# Minibinder design against Hat/HatR

The target was the high-affinity carbon uptake protein Hat/HatR from Oscillatoriophycideae.

Target sequence: MARYALVIGINHYDNPNFLPSLSKPAQDAEAVAQFLENTGTFANVERLPNRWIAAEKRYEVVPGQVTGNEVLQALQQILSGEQTRNQEVLIYFSGHGFRVINRIGDGEAYLATSDSQPDGKNAISLDRELNPLLLRSSLSNLVVGLKRQIKIKSSIIVKE

Starting binder: MILKIVLKFIQLALELRENRGDIVKQIIVDSSKSKDGKTIINVSITYIDKDGNQKIEEYTFKE

Co-folded model of the target and the binder:
């Protein structure tokens, strides 16, 4: 039995008036990825966003744009992929979270990505996307979510 | 400090899986500032024990 990880750290947000960019998520995600690799128990640690670092001969988590589609595709691959069938999965996320609330107070929680919009487009819905993917998975899985609250109160539109 | 706490709880989750067969389903680490400016870190761990029962444990750390 092998373990697989998807490690996500998002610094860049396309609309800073909605969500300000962050300075630590990618750096923290890379530290998490290296910690997981150093356990010797992971067959693969996928990084998002990533860049090949020729001097180190490896991929690293680097600051960069990560779209909602890229995050959703990576989640689908690790949770529903053939290679990870019946294997343990760890998902780590660091970045903004936000809620979309309509005029009557109904709300939905999202993980933000670089191209997320205030209405929830291009974000990852916890109830409609992430949780269903976890439930459909035949894997033993571990999800680690890191919700950072860095002075973004004016940037999170929770009342419409 | 947040990263060190995250790594310790990930290590704990892996050890619980290996030593007890527990399945840690979720670790949520959240940070905020107290009124006196110190960092408050909350950790919530949801896991399934070997009998299939879901458990939730919470921890608070202050800088």
């Amino acid at each position: 039995m092998a373990r697989y990880a998807l490690v996500i750290g998002i610094n860049h947000y396309d609309n800073p008036n909605f969500l300000p960019s962050l300075s630590k998520p990618a750096q923290d995600a890379e530290a998490v990825a290296q910690f997981l690799e150093n356990t010797g128990t992971f067959a693969n640690v996928e990084r998002l966003p990533n860049r090949w670092i020729a001097a180190e001969k490896r991929y690293e988590v680097v600051p960069g744009q990560v779209t909602g589609n890229e995050v959703l595709q990576a989640l689908q691959q690790i949770l529903s992929g053939e290679q990870t069938r019946n294997q343990e999965v760890l998902i780590y996320f660091s970045g903004h979270g936000f809620r979309v609330i309509n005029r009557i107070g109904d709300g939905e929680a999202y993980l933000a990505t670089s191209d997320s919009q205030p209405d929830g487009k291009n974000a990852i819905s916890l109830d409609r996307e992430l949780n269903p993917l976890l439930l459909r998975s035949s894997l033993s899985n571990l999800v680690v979510g890191l919700k950072r609250q860095i002075k973004i109160k004016s940037s999170i539109i929770v009342k419409e | 400090m947040i990263l060190k706490i995250v790594l310790k709880f990930i290590q704990l989750a892996l050890e619980l899986r290996e030593n007890r067969g527990d399945i840690v389903k979720q670790i949520i680490v959240d940070s905020s500032k107290s009124k006196d400016g110190k960092t408050i870190i909350n950790v919530s761990i949801t896991y399934i024990d070997k009998d299939g029962n879901q458990k939730i444990e919470e921890y608070t750390f202050k800088e």

All structures and binding effects described here were computed, not measured.

## The binder's first helix and first strand

Step 1 combined E18L and V24I. On the binder's helix, E18 had formed a salt bridge with target R3, while V24, on its first strand, had grazed target N141, L142 and V143. The variant's predicted affinity was far lower than that of the starting sequence, which remained the parent. It could not be placed reliably on the target. Leucine cannot pair with arginine's charge, a plausible cost, although V24I may have contributed.

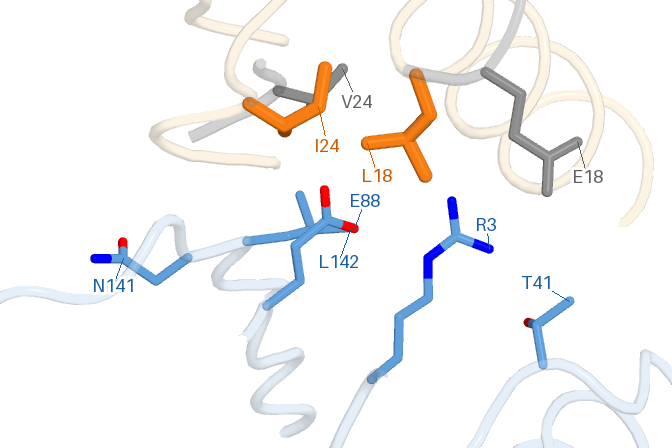
V24I and E18L overlaid on the parent's pose near target R3, E88, N141 and L142, with old side chains gray, new ones orange and target residues blue. The close-ups each come from a single predicted structure, whose polar contacts are dashed; the description keeps to bonds found in a majority of the models.

Step 2 made L14I in the helix and S31D in the strand. L14 had rested against target R3 and F42, and S31 had brushed target K147. The modelled grip on the target neither tightened nor loosened appreciably, and the parent was kept. I14 made light contact with target R3, L36, T39 and F42, while D31 had no lasting partner. A hydrophobic residue of the same size seemed tolerable at position 14.

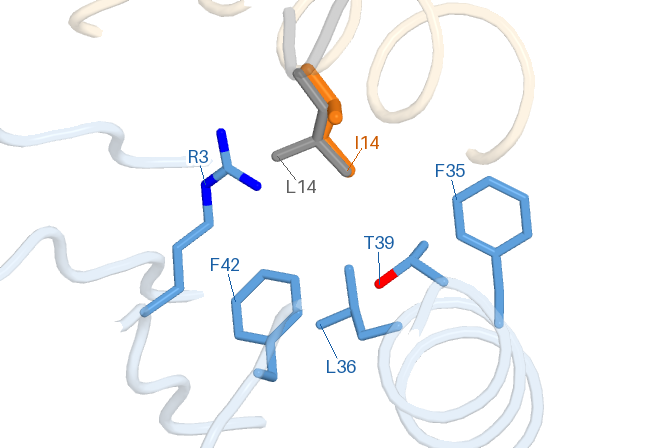
L14I with target R3, F35, L36, T39 and F42.

Step 3 paired V6L with V29R. V6 in the helix had lightly touched target V32 and Y92, and V29 in the strand had done the same at target L146 and K147. Against the parent sequence, the variant lost heavily on predicted affinity. Its position on the target was uncertain. Arginine may have been poorly suited to a hydrophobic leucine and a like-charged lysine, or leucine's shape may have fitted badly at position 6.

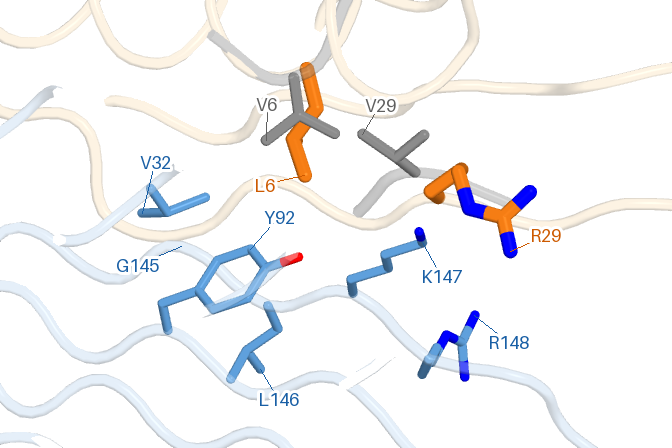
V29R and V6L with target V32, Y92, L146, K147 and R148.

Step 4 introduced R17L, V24Y, Q26Y and S32T. R17 in the helix had lain against target E88 and formed a salt bridge with it. On the strand, V24 had skimmed target N141 to V143, Q26 had skimmed target L142, and S32 had lacked a regular contact. According to the structural model, the mutations greatly decreased binding. No dependable complex emerged. Losing the charge pair and crowding the strand with tyrosines were both possible causes.

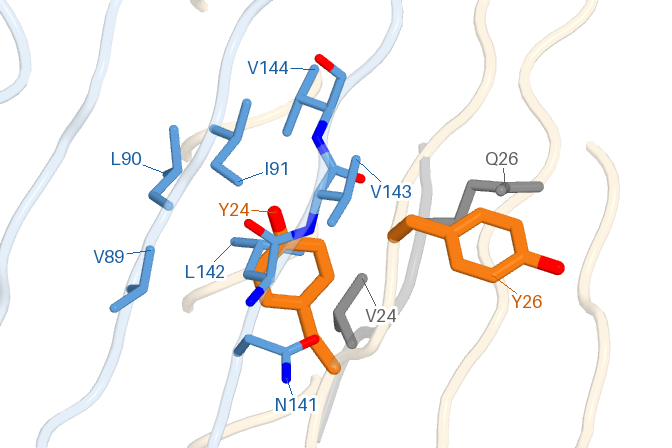
V24Y and Q26Y overlaid on the parent's pose near target L90 and N141 to V144.

Step 5 combined A13L and K25P. A13 in the helix had made no consistent target contact, and K25 in the strand had grazed target L142 and V143. According to the prediction, the pair made the binder much worse at holding the target. L13 now leaned on target L142, and P25 kept the light contacts of lysine. Proline lacks a backbone NH and fits strands poorly, which may have outweighed the added contact.

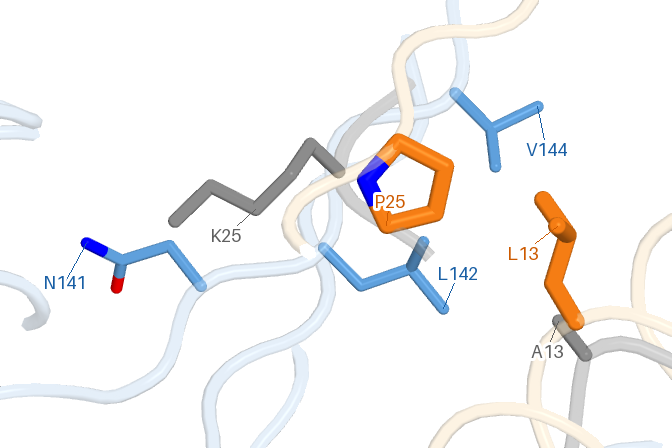
K25P and A13L with target N141, L142 and V144.

## Contacts with the target's helix and neighbouring strands

Step 6 made I10V and R17E, both in the binder's helix. I10 had sat against target V32 and F35, and R17 had paired with target E88. Predicted affinity was far lower than the parent's, and the binding arrangement was left unresolved. Glutamate would have put like charges together at target E88, while the smaller valine would have covered less of the hydrophobic patch. Either could have accounted for the drop.

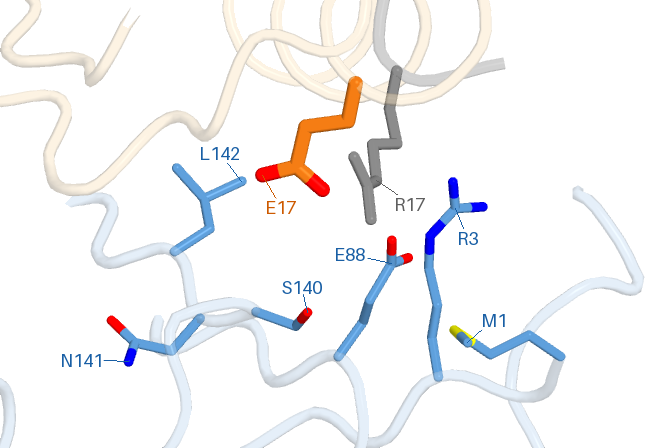
R17E with target R3, E88, S140 and N141.

Step 7 introduced I2V and E18V in the helix with K25D and I28L in the strand. E18 had bridged to target R3, K25 had brushed target L142 and V143, and neither isoleucine had touched the target consistently. The modelled grip loosened sharply, with no trustworthy placement of the binder. As in step 1, position 18 had lost its acid, but the charge reversal at position 25 or the other mutations could also have mattered.

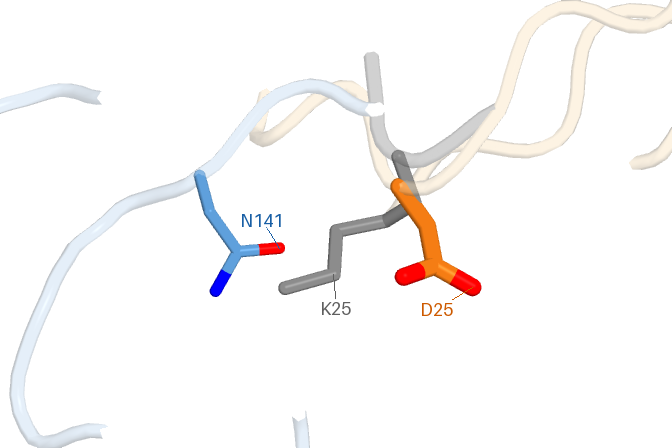
K25D overlaid on the parent's pose beside target N141.

Step 8 paired V6I with V29F. V6 had been in light contact with target V32 and Y92, and V29 with target L146 and K147. Against the parent sequence, the variant won on predicted affinity and became the new parent. I6 and F29 touched the same residues, still lightly, so the contacts did not explain the gain. Larger hydrophobic side chains may have filled the space better. The contrast with step 3 suggested that side-chain identity mattered at one or both positions.

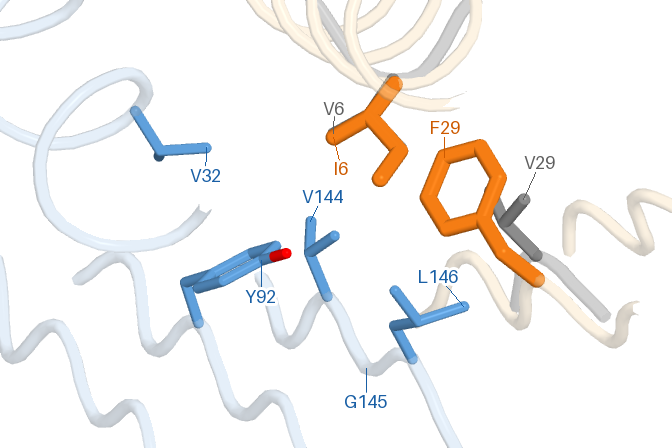
V29F and V6I with target V32, Y92, G145 and L146.

Step 9 combined I2V, I10L and L14I in the helix with I27K in the strand. I2 had lacked a stable partner, I10 had met target V32 and F35, L14 had met target R3 and F42, and I27 had grazed target V144 and G145. According to the structural model, the set strongly decreased binding. The complex was poorly defined. L14I had appeared in a tie in step 2, so suspicion fell more on a charge beside hydrophobic target V144, or on the altered shape at position 10.

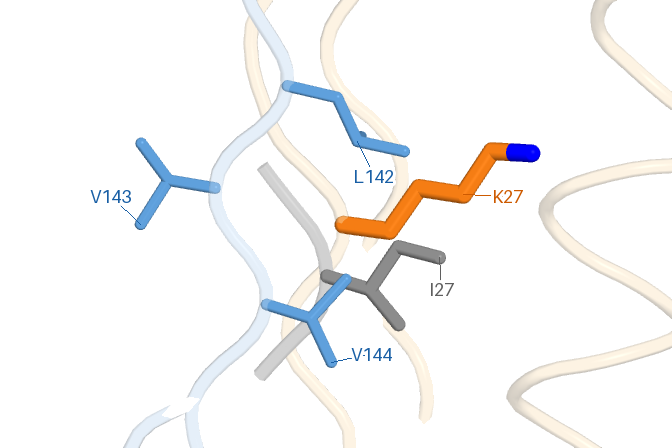
I27K overlaid on the parent's pose near target L142, V143 and V144.

Step 10 made K25Q and I27N in the strand. K25 had skimmed target L142 and V143, and I27 had skimmed target V144 and G145. According to the prediction, the binder became much worse at holding the target. It also shifted position, with Q25 just reaching target L142 and N27 loosely touching target V144 to L146. Asparagine is polar and favors strands less than isoleucine does, so it may have unsettled the pairing with the target's strand.

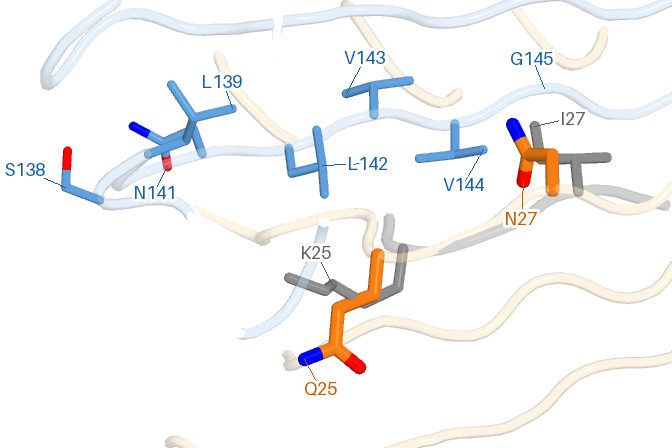
I27N and K25Q with target N141 to G145.

## The helix start and the binder's polar positions

Step 11 paired L3E with D30Y. L3, near the start of the helix, had rested on target D28 and A31, while D30 in the strand had no regular contact. The variant's predicted affinity was far lower than the parent's, and no reliable binding mode was found. Glutamate would have replaced a hydrophobic contact with a negative charge beside target D28, a likely penalty, though D30Y was not tested separately.

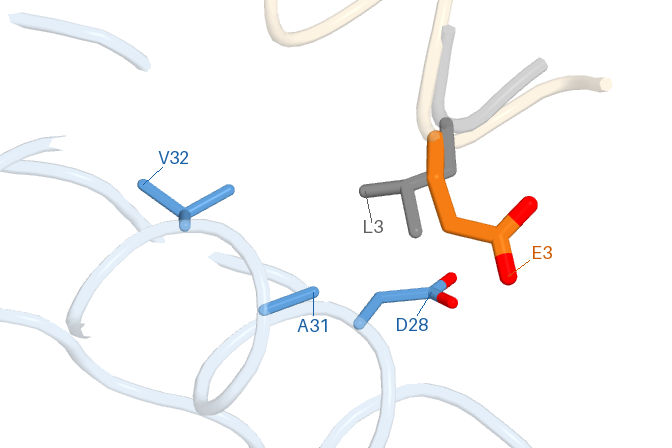
L3E with target D28, A31 and V32.

Step 12 combined L3I and S31D. L3 had lain against target D28 and A31, and in this parent S31 had no lasting target contact. The modelled grip tightened, and both mutations were carried forward. I3 kept leucine's partners and D31 gained none, leaving no obvious explanation in the contacts. Isoleucine preserved the hydrophobic character and may have fitted slightly differently, but an indirect effect of D31 could not be excluded.

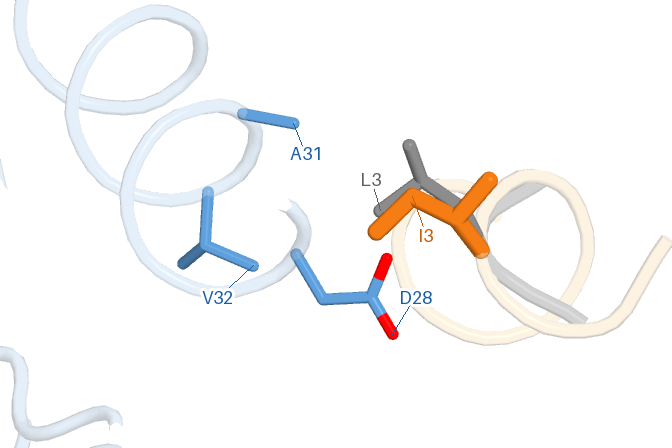
L3I with target D28, A31 and V32.

Step 13 made R17K and I27H. R17 had formed its salt bridge with target E88. In this parent, I27 had pressed against target V144 and made backbone hydrogen bonds with target V143 and G145. The variant lost to the parent sequence by a wide margin on predicted affinity. K17 kept the bridge and added a hydrogen bond to target N141, and binder I6 settled against target Y92. H27, however, only brushed target L146. The loss of strand pairing was the likelier cause.

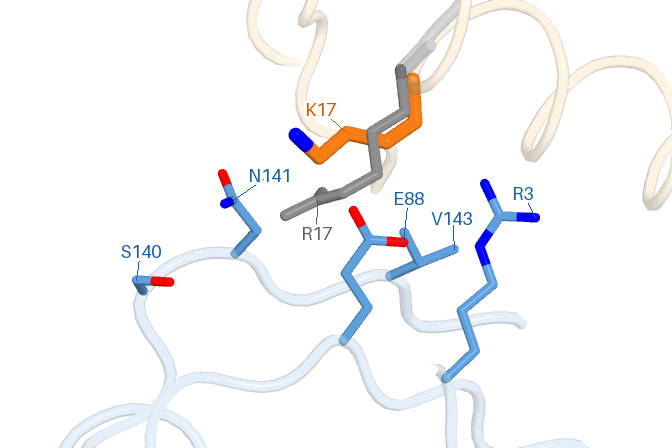
R17K with target R3, E88 and N141.

Step 14 introduced Q11K and E18D in the helix, S32Y in the first strand and Q54K in the third. Q11 had lain against target F35 and E18 had bridged to target R3, while S32 and Q54 had no consistent contacts. According to the structural model, the mutations increased binding, and all four entered the parent sequence. K11 and D18 kept the earlier interactions, and Y32 and K54 added none. Lysine's charge can interact favorably with an aromatic ring, but the contacts did not single out any mutation.

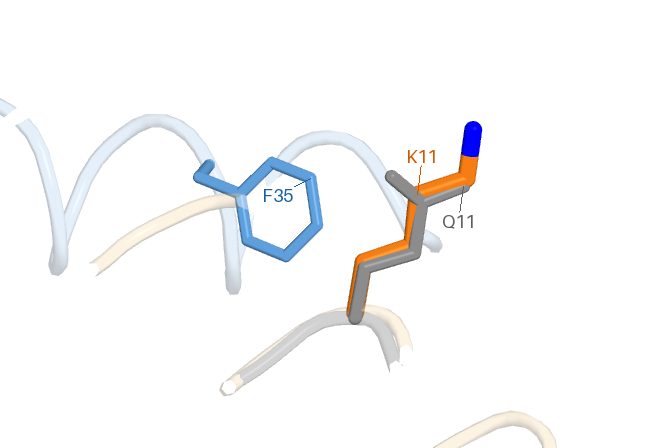
Q11K beside target F35.

Step 15 paired E15Y in the helix with D22M in a binder loop. Neither original residue had touched the target consistently. According to the prediction, the binder was about as good at holding the target as before, and the parent was retained. Y15 and M22 also stayed clear of the target, which probably explained why exchanging acids for larger uncharged residues mattered so little.

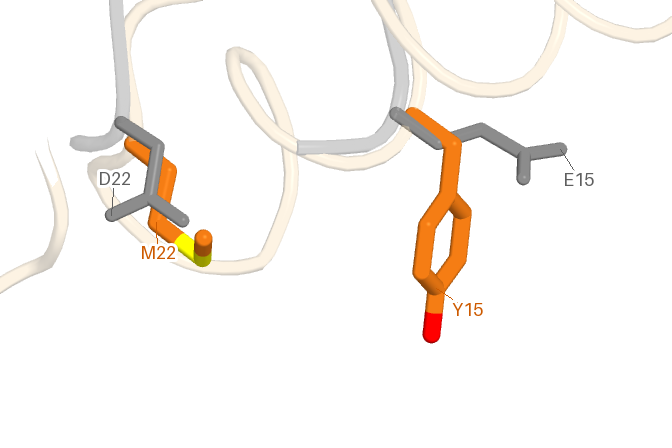
E15Y and D22M, with no target residue close enough to be drawn.

## Contacts along target N141 to K147 and at E88

Step 16 combined I2S and K11P in the helix with F29S and D30N in the strand. I2 had grazed target D28, and K11 had rested on target F35. F29 had lain against target G145 and L146, with D30 brushing target L146 and K147. Predicted affinity was far lower than the parent's, and the binder could not be positioned with any certainty. Proline probably disrupted the helix, and serine would have given up the ring's hydrophobic contact.

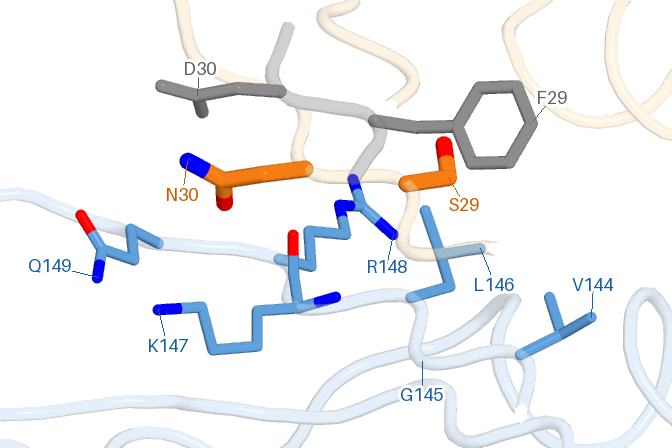
F29S and D30N with target G145, L146, K147 and R148.

Step 17 made R17W and F29M. R17 had paired with target E88, and F29 had covered target G145 and L146. The modelled grip loosened greatly. W17 spread across target R3, E88, V89, L90 and N141 without a salt bridge, and binder L14 lost its contact with target R3. M29 lay against target L146 and made backbone hydrogen bonds with target G145 and K147. The new contacts apparently failed to compensate for the lost charge pair, the missing phenyl ring, or both.

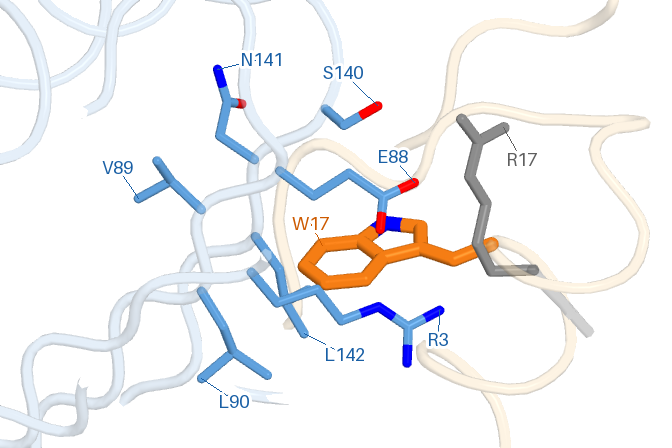
R17W with target R3, E88, V89, L90 and N141.

Step 18 paired Q26M with I27N in the strand. Q26 had lightly touched target L142 and V143, and I27 had lightly touched target V143 to G145. Against the parent sequence, the variant lost heavily on predicted affinity. It had no well-defined place on the target. As in step 10, asparagine at position 27 may have weakened the strand pairing, although Q26M could have shared the blame.

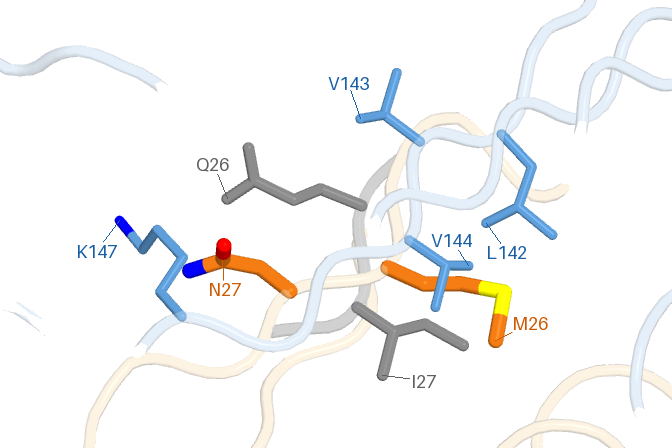
Q26M and I27N overlaid on the parent's pose near target L142, V143, V144 and K147.

## The resulting interface

The best design came from step 14 and carried L3I, V6I, Q11K, E18D, V29F, S31D, S32Y and Q54K. Its predicted binding was far better than that of the starting binder, and its interface was modelled with confidence.

Final binder: MIIKIILKFIKLALELRDNRGDIVKQIIFDDYKSKDGKTIINVSITYIDKDGNKKIEEYTFKE

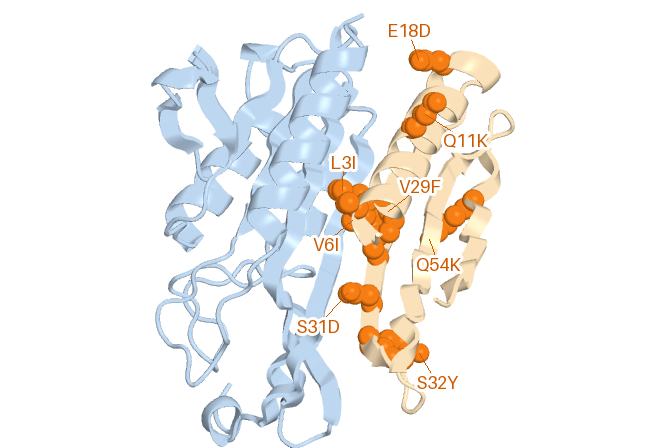
The final complex, with the target pale blue, the binder pale orange and side chains that differ from the start as orange spheres.

The predictions favored a largely hydrophobic face on the binder's helix. I3 met target D28 and A31, I6 met target Y92, L7 and I10 met target V32 and F35, and L14 met target R3 and F42. The long side chain of K11 also lay against target F35. Further along, they favored complementary charges, with R17 opposite target E88 and an acid at position 18 opposite target R3.

On the binder's strand, the predictions favored hydrophobic residues: V24 against target L142, F29 against target G145 and L146, and isoleucine at position 27. Although I27's contacts varied between models, every variant that replaced it with lysine, asparagine or histidine fared much worse.

The predictions also argued against proline in the helix or strand, an acid at position 3 or 17, loss of the acid at 18, and arginine or serine at 29. Extra contacts alone did not ensure better predicted binding. Because every step changed several residues, these preferences for individual positions remained inferences.